Designing a minibinder against a DUF930 domain-containing protein

The target is a DUF930 domain-containing protein from Microvirga.

Target sequence: MLPLFEEETRLEQLCDLEAMAQIAALRLFLPDRVVAYAKADTRIVGDTLIADGAAFRSKRLWYGLSFTCGLSANRQAVESFAFTLGSEIPQRLWEKYNLPDPSLDSD

Starting binder sequence: MRELRINDNIYALIEDLEEGWLVYVYDKDDELLETIAYPKKYTSDEDLEDELFEAVEELEEKLR

Predicted structure:
């Protein structure tokens, strides 16, 4: 059971890193953080991780995000990826969605 | 930018960017429903429309 729990966390982190890379590739944002479960839990269907209520941070602001992250059969790599860009999330909602407030960061 | 009619109620405008496609999905009243990005690393030009049709089916399910 513990390896399965750690595996789901690893898959989420792998997909979060890919999300930041692909958002940055559009040259519209400078993403530095993704929270895959901000508005809703992630789910896994087969080898696809689906985040319908994610958020990403760019320039100290949070934005809505949804993504579909298809994984290789051995789950070591991302093989497919698509995402939906949402609107800026008002700061009054950050605590509700467990989004870190950049003003509280040490850097 | 090209336009793609998906069904009687939904159309899309597709922007071809260097690293991906940025797809703006509208309803028949010209209201923006979603902005979807398809990275070219993962989506071929040949597969783009099929991916988009599938995404719109899911979108319409959520709007019901």
């Amino acid at each position: 059971m513990l390896p399965l729990f750690e595996e789901e966390t690893r898959l989420e982190q792998l997909c979060d890193l890919e999300a930041m890379a692909q958002i940055a590739a559009l040259r519209l944002f400078l993403p530095d953080r993704v929270v895959a479960y901000a508005k809703a839990d992630t789910r896994i269907v087969g080898d696809t991780l689906i985040a319908d209520g994610a958020a990403f941070r760019s320039k100290r602001l949070w934005y809505g995000l949804s993504f579909t992250c298809g994984l290789s059969a051995n789950r070591q790599a991302v093989e497919s990826f698509a995402f939906t860009l949402g609107s800026e999330i008002p700061q009054r909602l950050w605590e509700k969605y467990n989004l870190p407030d950049p003003s509280l960061d040490s850097d | 930018m090209r336009e793609l009619r998906i069904n009687d109620n939904i159309y899309a405008l597709i922007e071809d960017l260097e690293e991906g496609w940025l797809v703006y999905v509208y309803d028949k009243d010209d209201e923006l429903l979603e902005t979807i990005a398809y990275p070219k690393k993962y989506t071929s030009d040949e597969d783009l429309e099929d991916e988009l049709f599938e995404a719109v089916e899911e979108l319409e399910e959520k709007l019901r």

Every structure and binding outcome described here is a computed prediction rather than a measurement.

All told, the first candidate, L17F+A37Q+Y38I+P39V, is predicted to bind the target far more weakly than the starting design. In the binder's fourth strand, Ala37 originally forms a backbone hydrogen bond with target Phe83, Tyr38 rests on target Ala82, and Pro39 fits against target Gln22 and Phe81. The candidate cannot be placed reliably on the target. Changing three consecutive residues may upset the strand pairing.

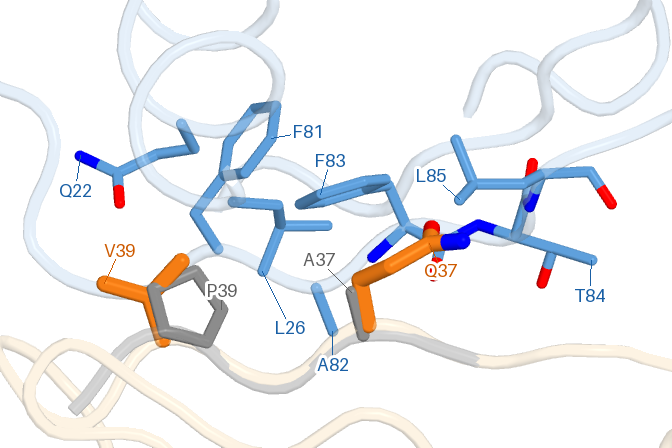
A37Q and P39V laid onto the earlier pose, with old side chains gray, new ones orange, and target residues including Gln22, Phe81 and Phe83 blue. Dashes in these pictures mark polar contacts in a single prediction; a bond that most other predictions lack is treated as absent in the text.

What L22V+P39L does to predicted binding is weaken it greatly. Binder Leu22, in the third strand, only grazes target Leu26, Leu28 and Leu85, whereas Pro39 sits snugly in the interface. No dependable pose remains. Leucine lacks the ring with which proline restrains the backbone, which is one possible cause.

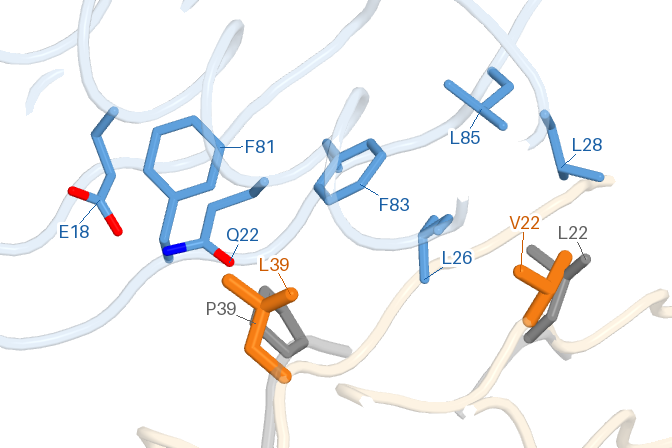
P39L and L22V, with target Gln22, Leu26, Leu28, Phe81 and Leu85.

With E34Q+E54G, the predicted affinity of the binder rises sharply, and this candidate becomes the incumbent, the design on which further replacements are made. Fourth-strand Gln34 lies against target Thr84 just as glutamate does, and helix position 54 has no lasting target contact either way. Elsewhere, binder Leu17 settles onto target Leu26, and Pro39 reaches target Phe83. Removing two negative charges may suit this acidic target, but neither replacement is tested alone.

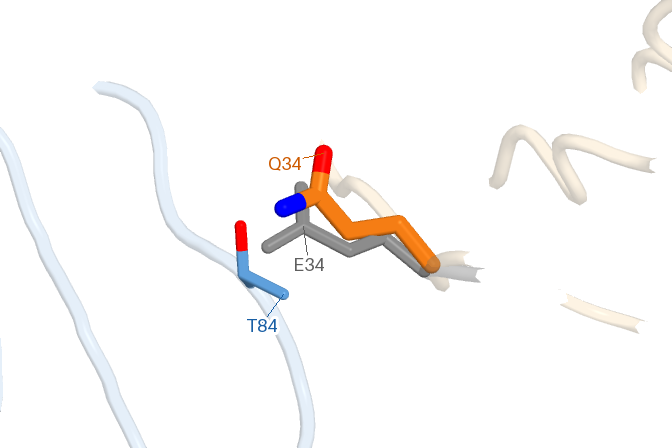
E34Q beside target Thr84.

Now, when it comes to G20A+D27S+Y38F, modelled binding gets better, and all three replacements carry forward. In the third strand, position 20 still brushes target Leu26 and position 27 stays out of the interface. Phe38 keeps an aromatic ring on target Ala82, a nonpolar side chain with no use for a hydroxyl. Binder Glu18 gains a salt bridge to target Arg27, while binder Tyr42 loses its packing against target Gln22, so the benefit may be indirect.

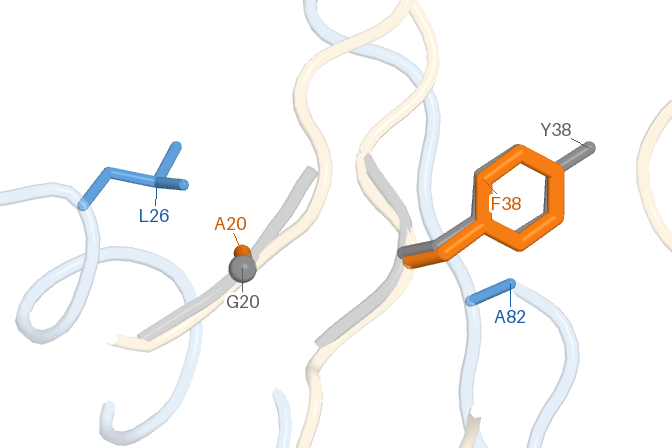
Y38F and G20A, with target Ala82 and Leu26.

All told, the L17N+A20L+A37L+P39M variant is expected to bind much more weakly than the incumbent. Second-strand Leu17 and nearby Ala20 lightly touch target Leu26 beforehand, and Ala37 and Pro39 both meet target Phe83. Afterwards there is no convincing bound arrangement. Extra bulk at 20 and 37 could crowd this patch, and the proline is missing again.

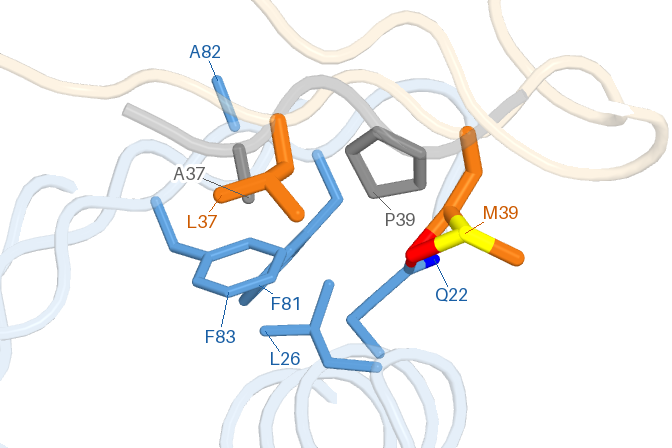
A37L and P39M, with target Gln22, Leu26, Phe81 and Phe83.

What A20G+T35N does to computed binding is weaken it severely. In the incumbent, fourth-strand Thr35 pairs its backbone with target Leu85 and leans against that residue; the candidate has no reliable pose. Since earlier designs dock with Gly20, suspicion falls on Asn35, which is generally less suited to a strand than the beta-branched threonine.

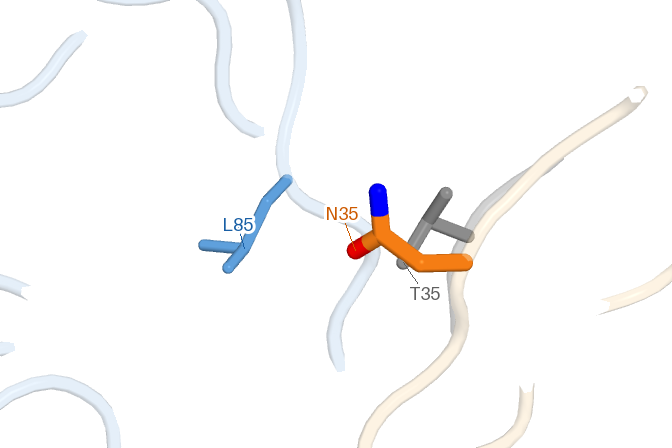
T35N beside target Leu85.

With L17V+Q34E+Y42E+K62D, predicted affinity falls steeply. Binder Tyr42, in the loop after the fourth strand, hydrogen-bonds to target Glu18 and lies across target Val78, Glu79, Ser80 and Phe81. Glutamate removes the ring and would bring a negative charge near two acidic residues. Likewise, K62D makes a helix position near target Asp52 acidic. Repulsion and lost packing plausibly explain why the candidate finds no definite position.

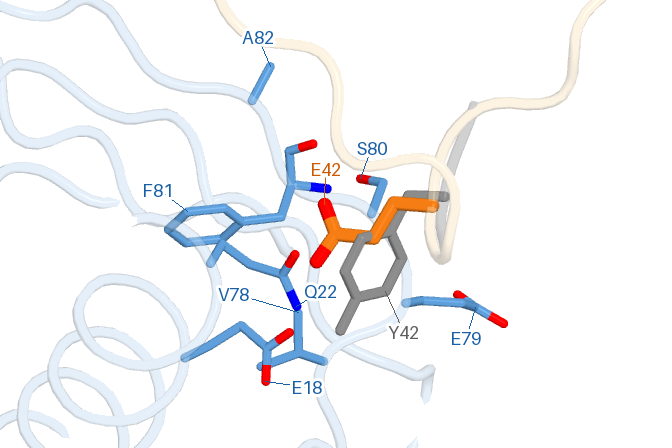
Y42E laid onto the earlier pose, with target Glu18 and Val78 through Ala82.

When it comes to Q34H+F38L+P39A, modelled binding gets much worse. All three positions belong to the pairing strand, where Gln34 meets target Thr84, Phe38 covers target Ala82, and Pro39 nestles among target Gln22, Phe81 and Phe83. No trustworthy complex emerges. The smaller side chains at 38 and 39 may leave this surface poorly covered.

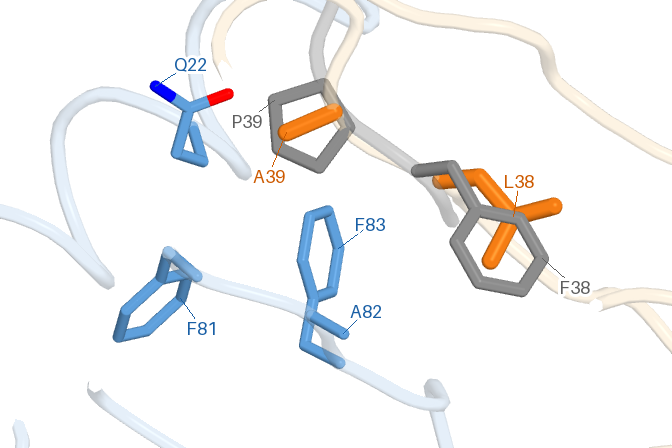
P39A and F38L, with target Gln22, Phe81, Ala82 and Phe83.

All told, the L17Y+F38L variant binds far more weakly in the prediction. Tyr17 does more than leucine, hydrogen-bonding to the backbone of target Leu26 and pressing against target Leu26 and Leu28, and binder Leu22 also closes onto target Leu26. However, Leu38 scarcely reaches target Ala82, and binder Thr35 loses its packing with target Leu85. The losses along the pairing strand seem to outweigh the gains beside it.

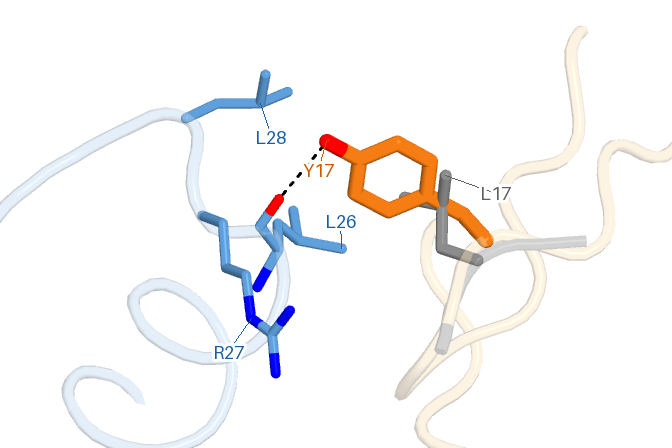
L17Y, with target Leu26, Arg27 and Leu28.

What E19Q+F38M+P39L+Y42F does to expected binding is weaken it drastically. Binder Glu19 is a loop residue resting on target Ala25. The other replacements remove the ring over target Ala82, the proline beside target Phe81, and the hydroxyl that can bond to target Glu18. With no credible pose to inspect, these effects cannot be separated.

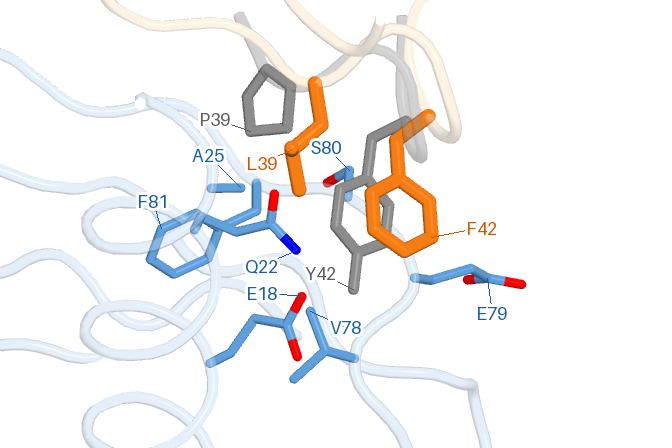
Y42F and P39L laid onto the earlier pose, with target Glu18, Gln22 and Val78 through Phe81.

With L17F+E18D+Q34E+Y42H, computed affinity falls a long way. The incumbent has binder Glu18 paired with target Arg27 and binder Tyr42 bonded to target Glu18, but the candidate's placement is uncertain. Aspartate keeps the charge and histidine keeps a polar ring, yet each is shorter than the residue it replaces and may fail to reach its partner.

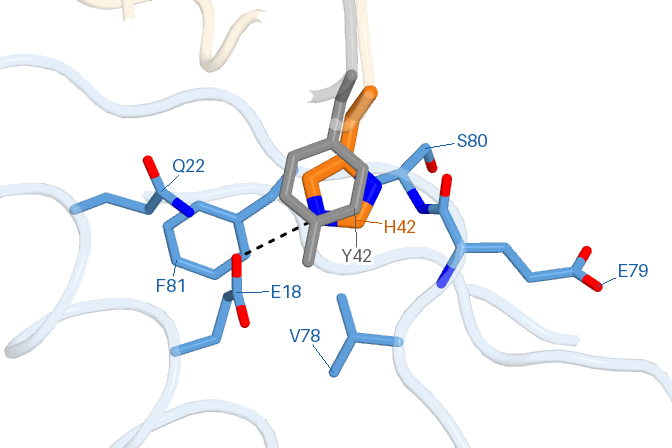
Y42H, with target Glu18, Gln22 and Val78 through Phe81.

Now, when it comes to R5Q+D45A+E51K+F53H, predicted binding gets better, and this candidate takes over as the incumbent. Position 5 is in the binder's first strand and the others are in its helix. None holds a steady contact with the target before or after, so contacts do not explain the gain. An effect on the binder's own fold or overall charge is possible.

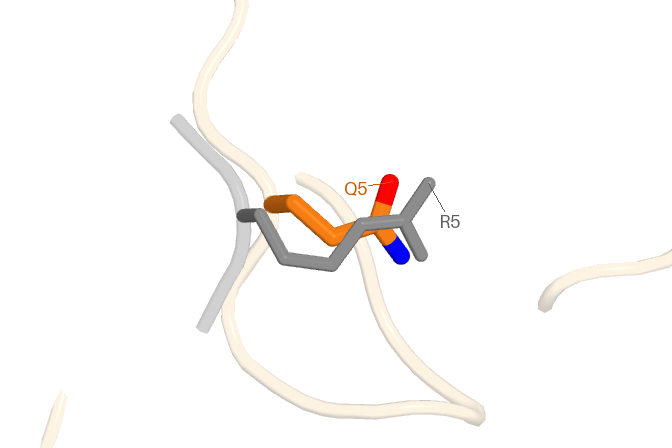
R5Q, with no target residue near enough to be drawn.

All told, the L22Q+A37Q variant is predicted to bind much more weakly. Binder Leu22 skims target Leu28 and Leu85, and Ala37 lies against target Phe83; with glutamines there, no clear binding mode appears. Polar amides probably fit poorly on this hydrophobic patch, where they would give up water with few hydrogen bonds in return.

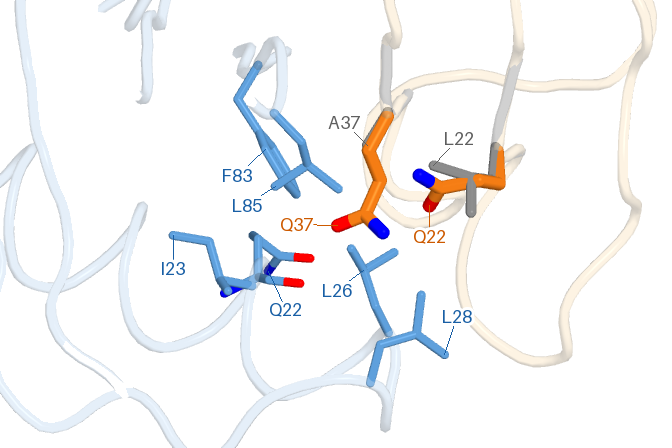
A37Q and L22Q laid onto the earlier pose, with target Leu26, Leu28, Phe83 and Leu85.

What Q34E+A37G+K41R does to modelled binding is leave it about as is, and the incumbent stays. Glu34 still meets target Thr84. Gly37 gives up packing against target Phe83 but keeps the backbone hydrogen bond. In the loop, the salt bridge from Lys41 to target Glu18 gives way to glancing contacts between Arg41 and target Glu18 and Gln22. Unless the changes offset one another, the amide at 34, the methyl at 37 and this salt bridge appear dispensable.

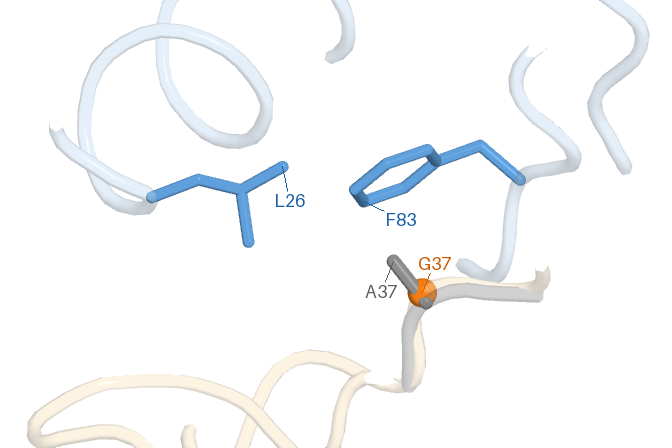
A37G, with target Leu26 and Phe83.

With A20T+T35S+A37M+F38Y, expected affinity falls sharply. The binder adopts a different pose, its strand slipping by two residues along the target. Position 35 pairs with target Phe83 instead of Leu85, and Met37 pairs with target Phe81 instead of Phe83 while also touching target Glu18 and Gln22. Position 38 moves from target Ala82 to Ser80, and Thr20 leaves target Leu26. Methionine may be too large for alanine's site and so take the space that Pro39 normally fills.

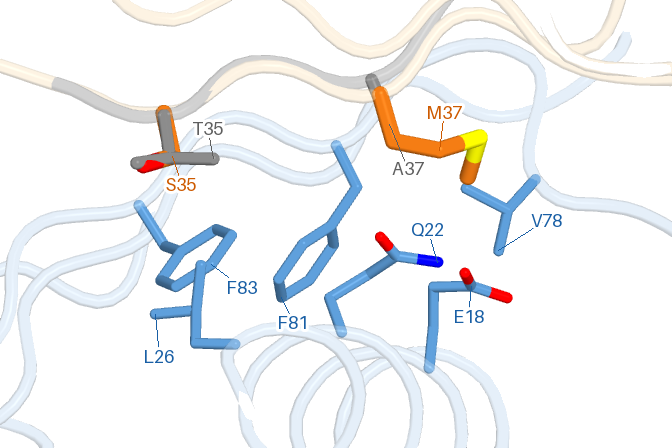
A37M and T35S, with the old binder laid onto the new pose near target Glu18, Gln22, Phe81 and Phe83.

When it comes to E18A+Y42K, computed binding gets far worse. Alanine at binder position 18 cannot form the salt bridge to target Arg27, and lysine lacks the flat ring that covers target Val78 through Phe81. No reliable pose results. A positive charge near target Glu18 and Glu79 looks attractive, but apparently cannot make up for the combined losses.

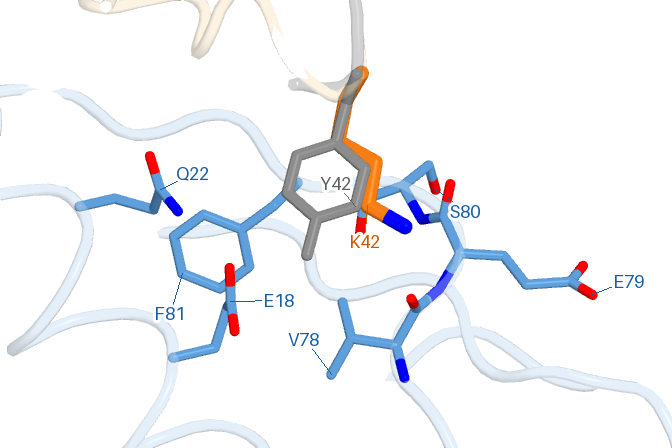
Y42K laid onto the earlier pose, with target Glu18 and Val78 through Phe81.

All told, the L17M+A37I variant is modelled as binding far more weakly. Met17, like leucine, only brushes target Leu26. Ile37 keeps the backbone bond to target Phe83 and extends its packing to target Leu26 and Leu85. Binder Thr35, however, loses both its backbone pairing and its packing with target Leu85, and hydrogen-bonds to target Thr84 instead. The bulkier side chain seems to wedge that end of the strand out of place.

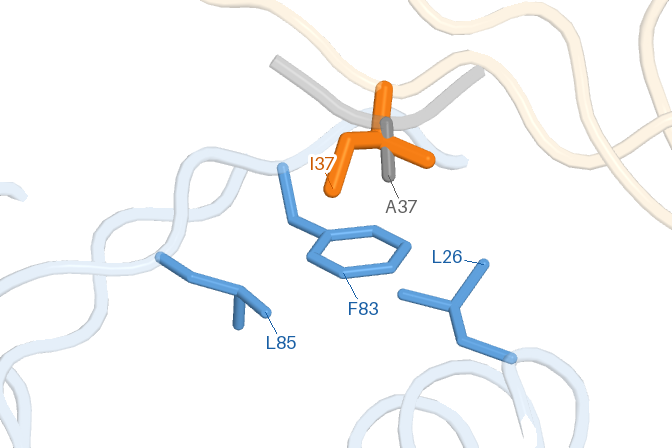
A37I, with target Leu26, Phe83 and Leu85.

The best design overall combines E34Q+E54G, G20A+D27S+Y38F and R5Q+D45A+E51K+F53H. It has a confidently modelled interface and is predicted to bind far more strongly than the starting design.

Final binder sequence: MRELQINDNIYALIEDLEEAWLVYVYSKDDELLQTIAFPKKYTSAEDLEDKLHGAVEELEEKLR

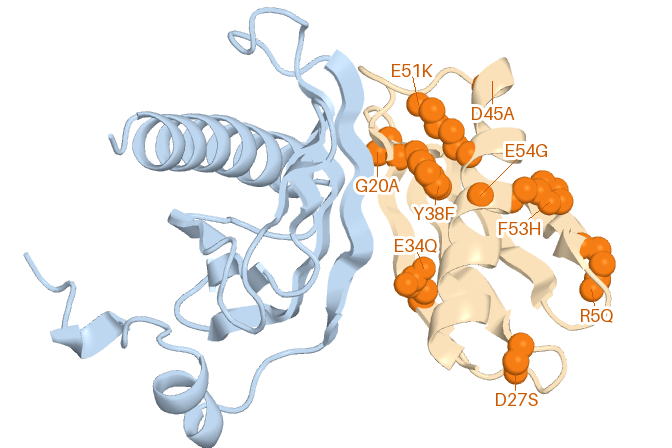
The whole final complex, with the target pale blue, the binder pale orange, and side chains that differ from the start as orange spheres.

The predictions favor a binder whose fourth strand pairs closely with the target, with position 35 opposite target Leu85 and position 37 opposite target Phe83. They favor threonine at 35, a small residue such as alanine or glycine at 37, an aromatic ring at 38 over target Ala82, and proline at 39 against target Gln22, Phe81 and Phe83. Beyond the strand, they favor tyrosine at 42, which covers target Val78 through Phe81 and bonds to target Glu18. Binder Glu18 and Glu19 add loop contacts with target Arg27 and Ala25, while positions 34 and 41 seem more tolerant.

The changes to avoid, by these predictions, are enlarging position 37, replacing Pro39 or Tyr42, and gaining side-chain contacts at the cost of close strand pairing. Every predicted improvement preserves that core and makes the binder less negative, mostly at positions away from the interface. Because every candidate carries several replacements, these preferences for individual positions remain inferences.